A tryptophan, with a histidine immediately beside it, marks the site on a Xanthomonas transposase against which a 65-residue minibinder is modelled. Around this pair lies a largely helical surface that mixes aromatic side chains with many arginines. All structures here are computed, as is every judgement that a mutation strengthens, weakens or maintains binding; nothing is measured.

The target sequence is MRDLRAQWDCTRRLGDEEWTQIAASLPGRLGSRARNATETRRFVESVLWVAATGARWTCVPAAAFGPWHGVYVRFARWAQRDAWRHVVGALQDPALRTALAALVAAYLDERCRREVLQRLEDAAPALQDPSDPLPRHGVA

The binder, which has three helices, starts as SINEELDAIFDEIKRLILAGKNIAGPAERYKALLLEVVGDDEDAEEDIELFLEDMIYQFRYRDFR

The two are predicted to dock like this:
């Protein structure tokens, strides 16, 4: 994995031909926008940078990719639409495919846990009445 | 810059959540600024709300990646 990180610094971009293949793999309006918008390519490249380096989202270089906050919002949207599957399938480098798939899987796993907790809170309104048992003092 | 402003509000929300304090003011400022970054996509407001929920969850129960 050192080789993947060394190959993918903030100046590394997808080749034009590989980007064309990725954009062609995306369905519907997402694919149409990707083929016609430079912003989509930069966005995909920023997510690949995170996947390849293993860096935290907060470390995304804003000069190269724009504010990480926007990158994360868009990444999460694509994950919910299952769009990253198409990108994974079109990538040429197997190590990058594995890294992106793992990044997406980790996000979806955390979202599943959050949604379970939300359902439990919605189903238990008594937690708001008799006491405040929630551990708001959780230190990491 | 807009990135620096987003980072500052993000850190403020984190501190408030960890202190058990109200975040409504900073959260509204954060959403408004983030909308400028992600643009006027028809789903942008919904996406930002979902991100804010994820952020609050991560600050409370996990370490934000």
């Amino acid at each position: 994995m050192r080789d993947l990180r060394a190959q993918w610094d903030c100046t590394r971009r997808l080749g034009d031909e590989e980007w064309t293949q990725i954009a062609a793999s995306l369905p519907g309006r997402l694919g149409s926008r990707a083929r016609n918008a430079t912003e989509t390519r930069r966005f995909v490249e920023s997510v690949l940078w995170v996947a390849a380096t293993g860096a935290r989202w907060t470390c995304v270089p804003a000069a190269a990719f724009g504010p990480w906050h926007g990158v994360y919002v868009r990444f999460a949207r694509w994950a919910q639409r299952d769009a990253w599957r198409h990108v994974v399938g079109a990538l040429q480098d197997p190590a990058l495919r594995t890294a992106l798939a793992a990044l997406v899987a980790a996000y979806l796993d955390e979202r599943c846990r959050r949604e379970v907790l939300q359902r439990l809170e919605d189903a238990a309104p008594a937690l708001q009445d008799p006491s405040d048992p929630l551990p708001r003092h959780g230190v990491a | 810059s807009i990135n620096e402003e987003l980072d500052a509000i993000f850190d403020e929300i984190k501190r408030l959540i960890l202190a058990g304090k109200n975040i409504a003011g900073p959260a509204e400022r954060y959403k408004a600024l983030l909308l400028e970054v992600v643009g006027d996509d028809e789903d942008a407001e919904e996406d930002i709300e979902l991100f804010l929920e994820d952020m609050i969850y991560q600050f409370r129960y996990r370490d934000f990646r």

Each trial mutates the parent, meaning the best design so far. Mutated residues always belong to the binder, and the partners they contact belong to the target.

Trial 1 makes F51L and R60F, both in helix 3. F51 rests against the target's W68, Y72 and V73, while R60 lies near the like charge of R136. Predicted affinity falls, and the parent stands. The binder shifts, L51 reaches only Y72 and V73, and F60 finds no lasting partner. Leucine may be too small to span this aromatic patch.

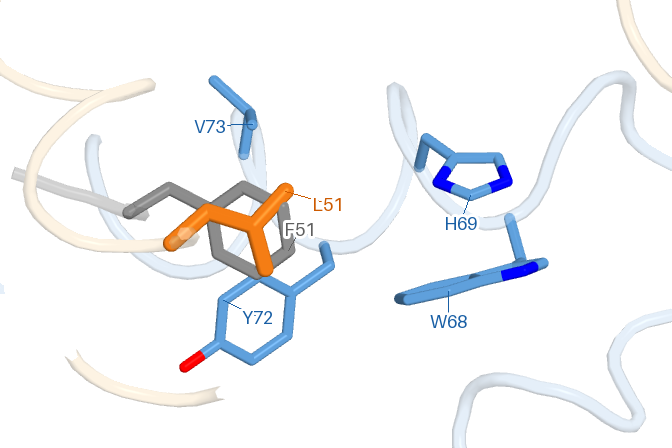
F51L beside target W68, H69, Y72 and V73, with the old side chain gray, the new one orange and the target's residues blue. The close-ups each come from a single predicted structure, whose polar contacts are dashed; a bond that most other predictions lack is treated as absent in the text.

Trial 2 combines Y30L, D47E and D63E. Y30, in helix 2, lies against H69 and hydrogen-bonds to it; D47, in helix 3, forms a salt bridge with R77; D63, in the tail, forms one with R56. The variant is a much poorer predicted binder and is discarded. L30 leaves H69, and E47 touches R77 without the salt bridge, although E63 still pairs with R56. Either lost polar interaction could account for the decline.

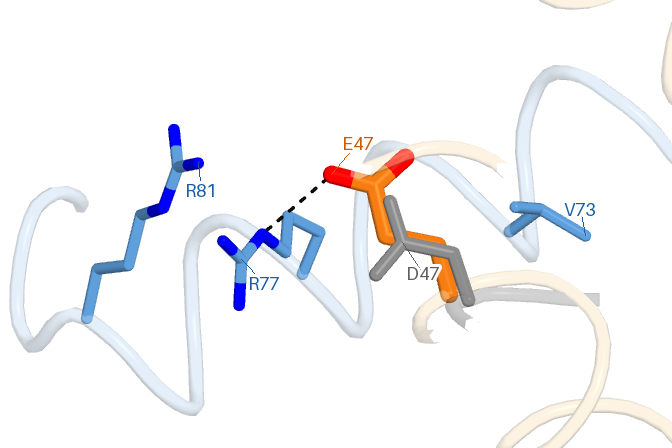
D47E with target V73, R77 and R81.

In trial 3, L34V shortens a helix 2 residue that contacts H69 and V73, and D63E lengthens the partner of R56. Predicted affinity drops, so neither is kept. In a shifted pose, V34 touches only V73 and E63 has no stable contact. Valine probably lacks the reach to cover the histidine as well.

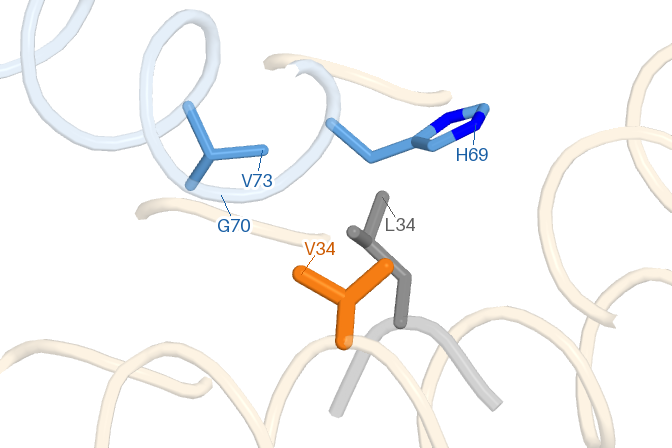
L34V near target H69, G70 and V73.

Trial 4 introduces L6Y, I48D and E53V. L6, in helix 1, sits on P67 and H69; in helix 3, I48 grazes V73 and E53 pairs with R114. Predicted affinity falls steeply and the variant is dropped. It cannot be placed reliably on the target, so contacts offer no explanation, though an aspartate replacing a hydrophobic residue might disturb the helical bundle.

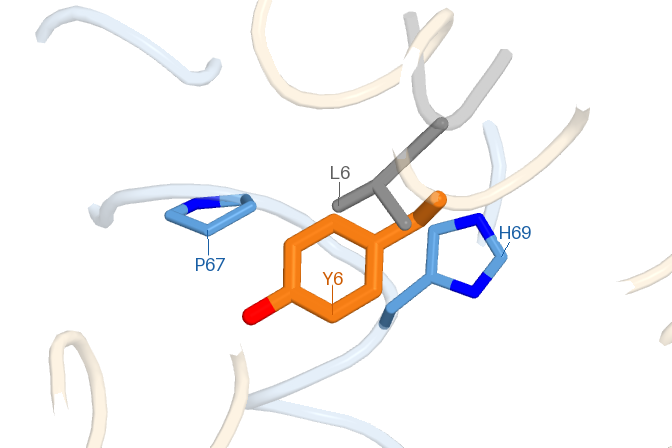
L6Y with target P67 and H69.

Trial 5 pairs V38Y with F64L. V38, in helix 2, fits against G70 and V73, while the tail residue F64 lies on W68 and Y72 and makes a backbone hydrogen bond to R56. This is a far poorer predicted binder, and the parent remains. The pose moves, Y38 lies on V73 and R74, and L64 disengages. Tyrosine may be too bulky for the close approach that a glycine allows, and the tail's lost contacts may add to the cost.

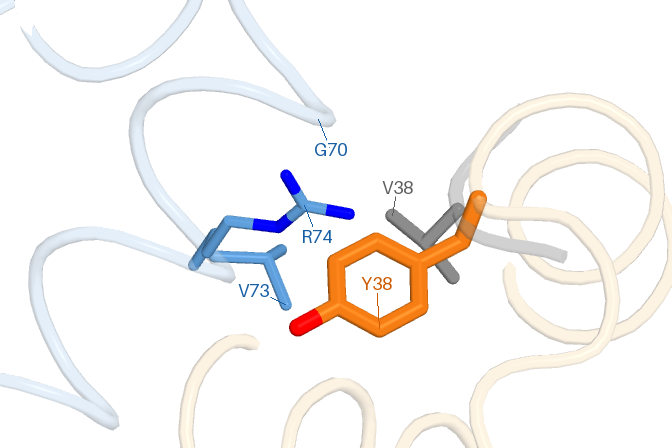
V38Y beside target G70, V73 and R74.

Trial 6 makes D7Q, Y61W and D63E. D7, in helix 1, hydrogen-bonds to W68 and H69, Y61 brushes L117 and E121 from helix 3, and D63 pairs with R56. Predicted affinity declines, and the mutations are set aside. Q7 preserves both hydrogen bonds and W61 settles on L117, but E63 loses R56. The binder's R62 also loses its salt bridge to E110, and its F64 leaves Y72, suggesting that a loosened tail is responsible.

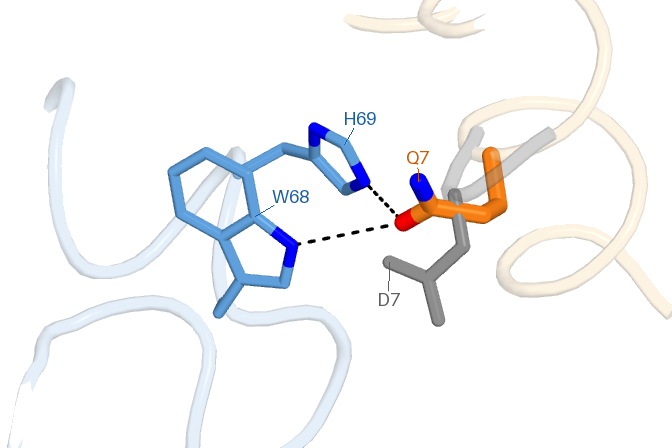
D7Q with target W68 and H69.

Trial 7 makes Q58L and R60K in helix 3, where Q58 only skims E110 and R60 is close to R136. Predicted affinity rises, and this variant becomes the parent. L58 now rests against E110, presumably along its aliphatic stem, and K60 has no persistent contact. Added packing and relief of charge repulsion are both plausible causes.

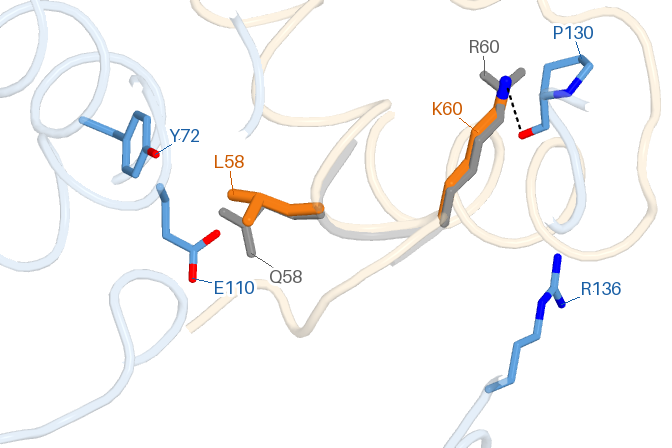
R60K and Q58L with target Y72, E110, P130 and R136.

Trial 8 applies K60P and F64L. K60 has no regular partner, whereas F64 covers W68 and Y72 and bonds to R56 through the backbone. The result is a poorer predicted binder and is not retained. P60 is also free of the target, and L64 trades the phenylalanine's contacts for a backbone hydrogen bond with W57. The lost aromatic packing may matter, as may proline's tendency to disrupt a helix.

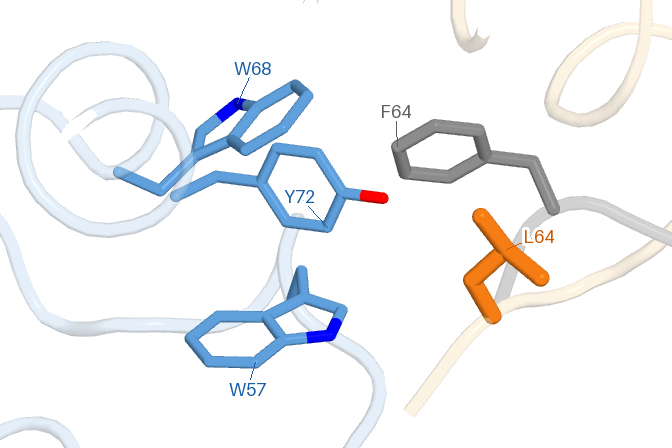
F64L among target W57, W68 and Y72.

Trial 9 brings D43E and L50E to helix 3. D43 forms salt bridges with R77 and R81, and L50 leans on R111. The variant is a better predicted binder, and both mutations are carried forward. E43 keeps the two bridges, while E50 pairs with R111 and R114 and adds a backbone hydrogen bond to R114. Although the binder's D54 gives up its bridge to R111, an extra acid seems well suited to this arginine-rich surface.

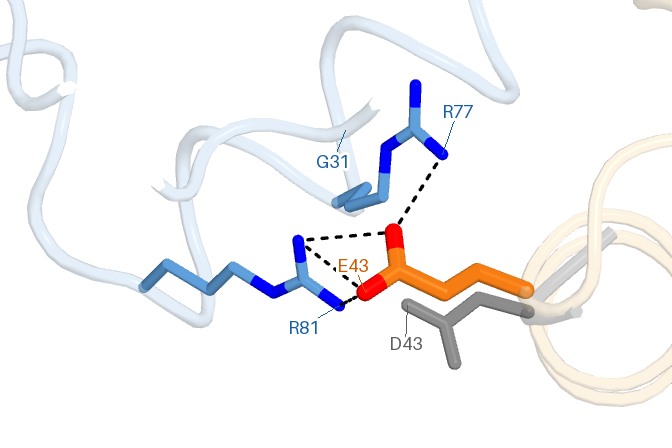
D43E with target G31, R77 and R81.

Trial 10 reverses two charges with E50R and D54K. E50 engages R111 and R114, while D54, one helical turn along, hydrogen-bonds to Y107 and pairs with R114. Predicted affinity falls sharply, leaving the parent in place. R50 bonds to Q80 but sits near R111, and K54 bonds to Y72, pairs with E110 and lies against R114. Repulsion from the arginines probably outweighs these new interactions.

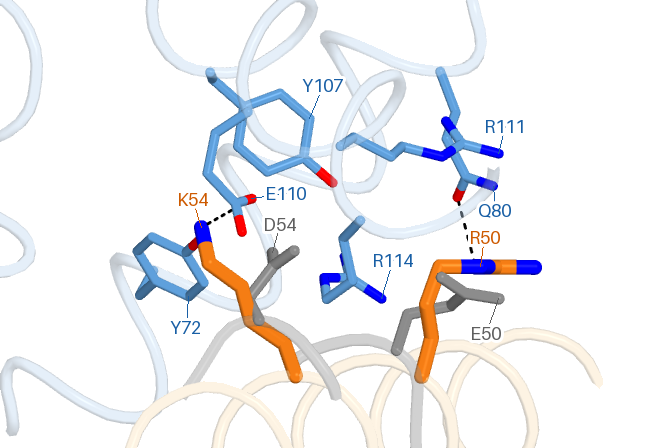
D54K and E50R with target Y72, Q80, Y107, E110, R111 and R114.

Trial 11 combines L52V, D54L and D63E. L52 makes no sustained contact with the target, D54 engages Y107 and R114, and D63 pairs with R56. Predicted affinity rises, and all three enter the parent. V52 stays out of the interface, E63 maintains the salt bridge, and L54 nestles among Y107, E110 and R114. The leucine is the likeliest contributor, since a tyrosine ring and the stems of long charged residues can offer a nonpolar seat.

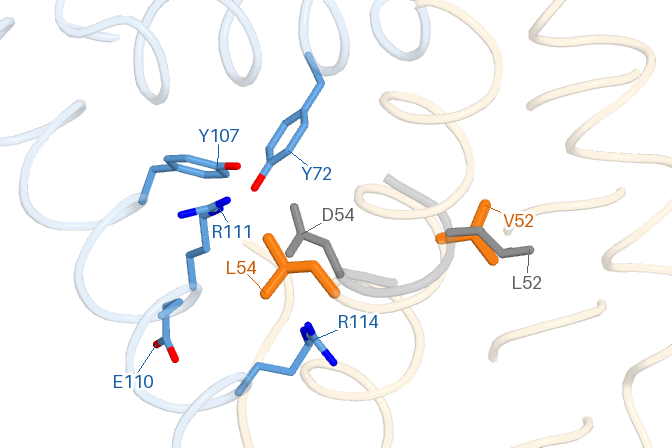
D54L and L52V with target Y72, Y107, E110, R111 and R114.

Trial 12 makes L54D and F64L, replacing the leucine among Y107, E110 and R114 and the phenylalanine on W68 and Y72. The variant is a markedly poorer predicted binder and is rejected. D54 recovers its polar contacts with Y107 and R114, and L64 touches W57, W68 and Y72 but lacks the backbone bond to R56. Apparently these interactions cannot replace the original packing, though the cost cannot be divided between the two sites.

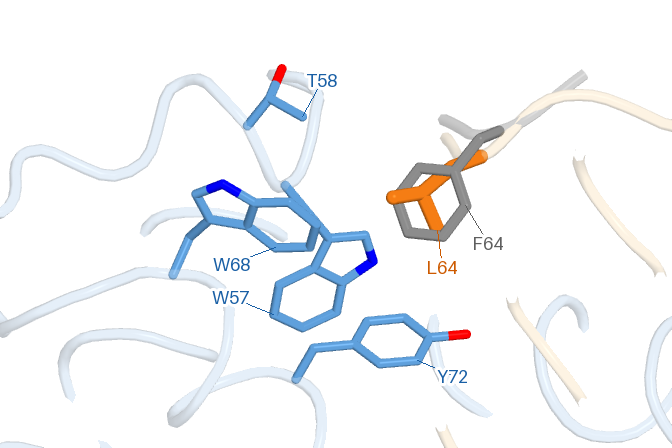
F64L beside target W57, T58, W68 and Y72.

In trial 13, L34F enlarges the residue on H69 and V73, while L58S shrinks the one on E110. There is a large fall in predicted affinity, and the parent is unchanged. No dependable binding pose emerges. Crowding at position 34 and lost packing at 58 are possible, but remain conjectures.

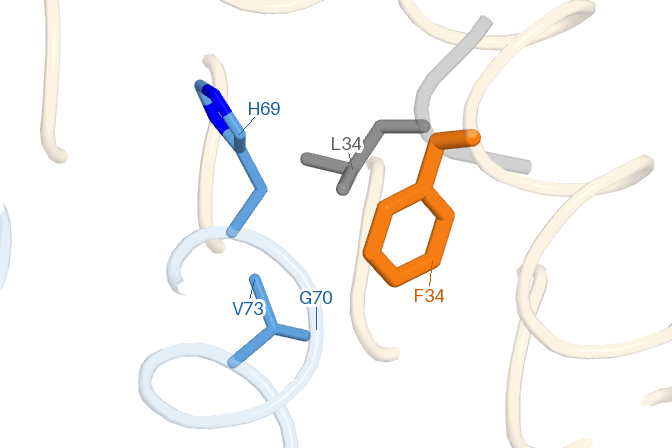
L34F with target H69, G70 and V73.

Trial 14 pairs L6M with Y57Q. In this parent L6 touches H69, and Y57, in helix 3, lies across R113, R114 and L117. Predicted affinity drops substantially, so both are discarded. M6 still touches H69, but Q57 offers only a hydrogen bond to Q118; the pose shifts and the binder's F51 leaves W68. A flat ring probably suits the arginine and leucine surface better than a flexible amide does.

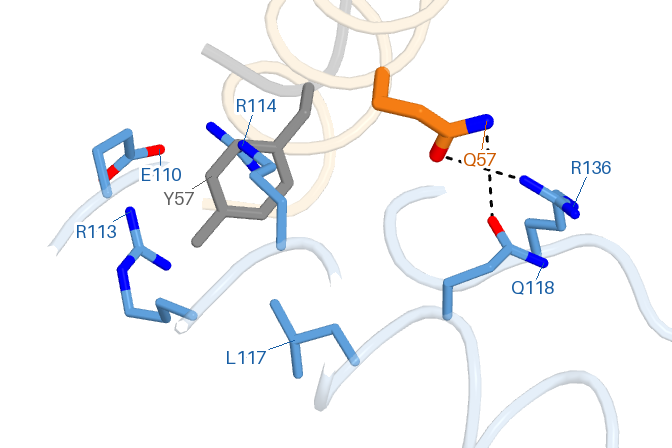
Y57Q among target E110, R113, R114, L117, Q118 and R136.

Trial 15 makes V38T and L54V, where V38 meets G70 and V73, and L54 meets Y107, E110 and R114. The variant is a much poorer predicted binder and goes no further. T38 keeps both contacts, whereas V54 only grazes Y107, R111 and R114, and the binder's F51 again loses W68. Position 54 appears to need leucine's reach, although placing a hydroxyl at the nonpolar position 38 may also be costly.

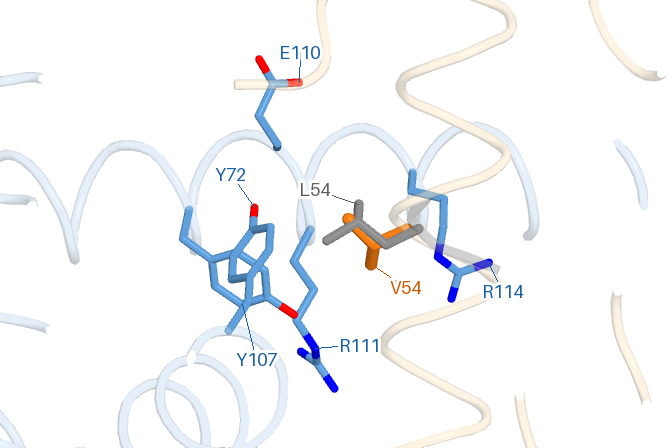
L54V with target Y72, Y107, E110, R111 and R114.

Trial 16 combines L34F, at the contact with H69 and V73, and F64I, at the contact with W68 and Y72. Predicted affinity falls heavily and the parent is retained. The complex is too uncertain for its contacts to be interpreted. Both variants containing L34F behave this way, which casts suspicion on that mutation without isolating it.

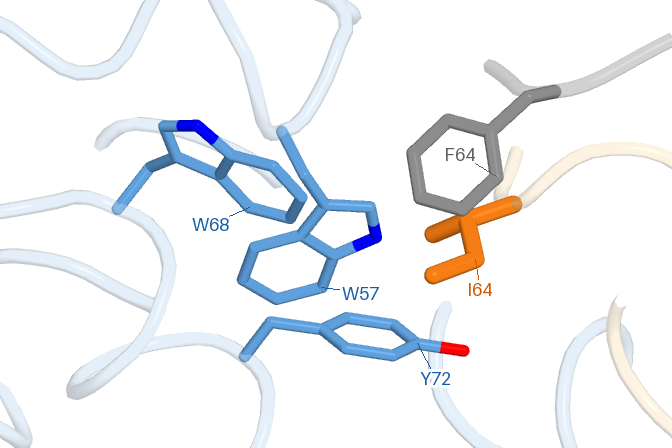
F64I near target W57, W68 and Y72.

Trial 17 introduces E43D, E50T and Y57Q. E43 pairs with R77 and R81, E50 now engages Q80 and R111, and Y57 covers R113, R114 and L117. The outcome is a considerably poorer predicted binder, which is not adopted. D43 bridges only to R81, T50 scarcely reaches R111, and Q57 again turns to Q118. Helix 3 thus loses both salt bridges and packing, a likely reason for the size of the fall.

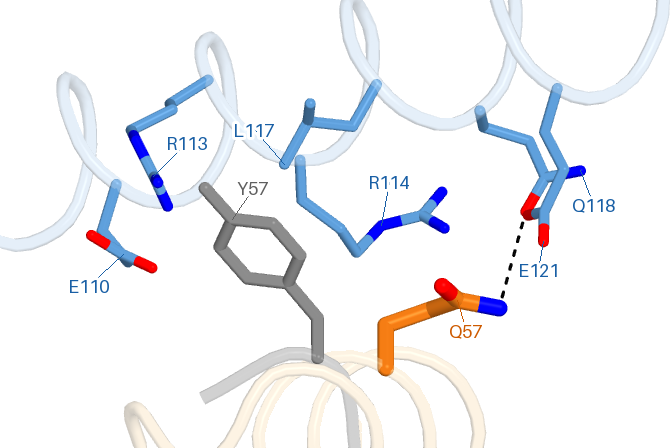
Y57Q with target E110, R113, R114, L117, Q118 and E121.

Trial 18 makes D47Q, L58K and E63D. D47 pairs with R77, L58 rests on E110, and E63 pairs with R56. Predicted affinity is far lower, and none is kept. Q47 touches R77 and bonds to Q80 but cannot form a salt bridge, K58 makes little contact with E110 despite its opposite charge, and D63 lets go of R56. The binder's R62 also leaves E110 and R113, so the damage is probably spread across several positions.

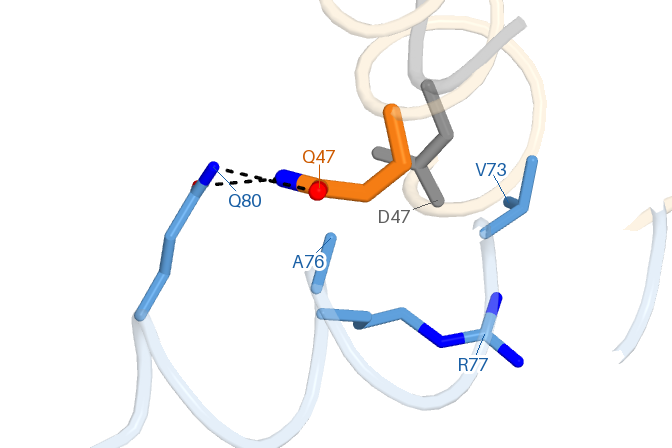
D47Q beside target V73, A76, R77 and Q80.

Trial 19 applies E53D, L54D and R65Y. E53 lies against R114 and pairs with it, L54 sits among Y107, E110 and R114, and the terminal R65 makes a backbone hydrogen bond with W57. Predicted affinity falls, and the parent holds. D53 hardly reaches R114, D54 bonds to Y72 and pairs with R114, and Y65 lies on W57 and bonds to Y72. Once more, new polar contacts seem not to repay the loss of leucine's packing.

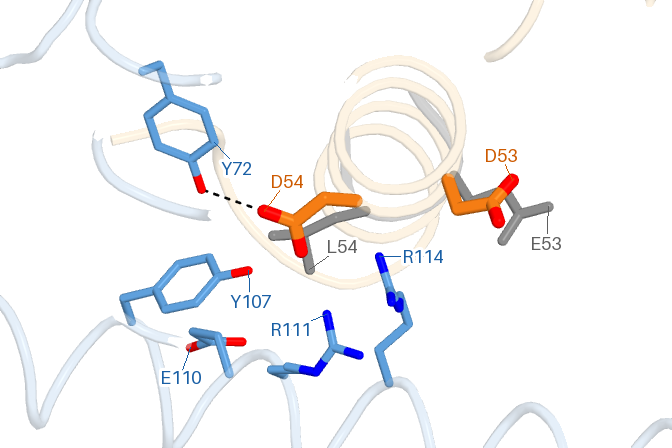
L54D and E53D with target Y72, Y107, E110, R111 and R114.

The best design overall is therefore the product of trial 11, carrying D43E, L50E, L52V, D54L, Q58L, R60K and D63E. It is a far better predicted binder than the starting design, and its interface is modelled with confidence.

Its sequence is SINEELDAIFDEIKRLILAGKNIAGPAERYKALLLEVVGDDEEAEEDIEEFVELMIYLFKYREFR

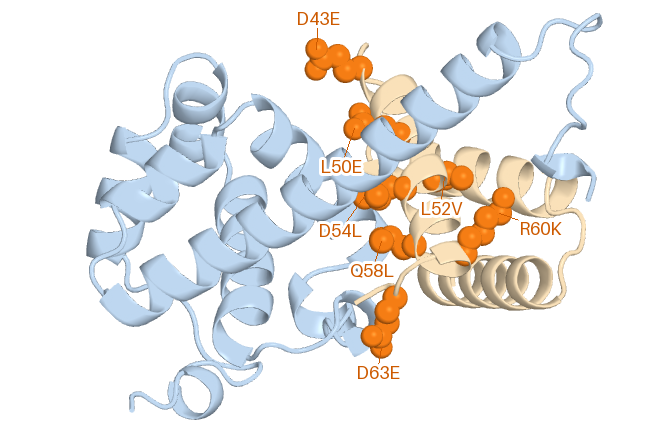
The whole final complex, with the target pale blue, the binder pale orange and the side chains that differ from the start shown as orange spheres.

Because every trial changes several residues, the preferences of individual positions are inferences. The predictions favor a closely fitted cover for the target's W68, H69, Y72 and V73, built from aromatic residues at binder positions 10, 30, 51 and 64, leucine at 6 and 34, valine at 38 and a hydrogen-bonding aspartate at 7. Along helix 3 they favor acids at 43, 47, 50 and 53, facing the target's R77, R81, R111 and R114. Further along, the preference turns to packing, with leucine at 54 and 58 and tyrosine at 57 against the target's Y107, E110, R113, R114 and L117. The tail does best when binder R62 and E63 stay paired with target E110 and R56. The changes to avoid, on these predictions, are positive charges at 50 and 54, smaller or polar residues at 54, 57 and 58, extra bulk at 34 and 38, and aliphatic substitutes for the phenylalanines at 51 and 64.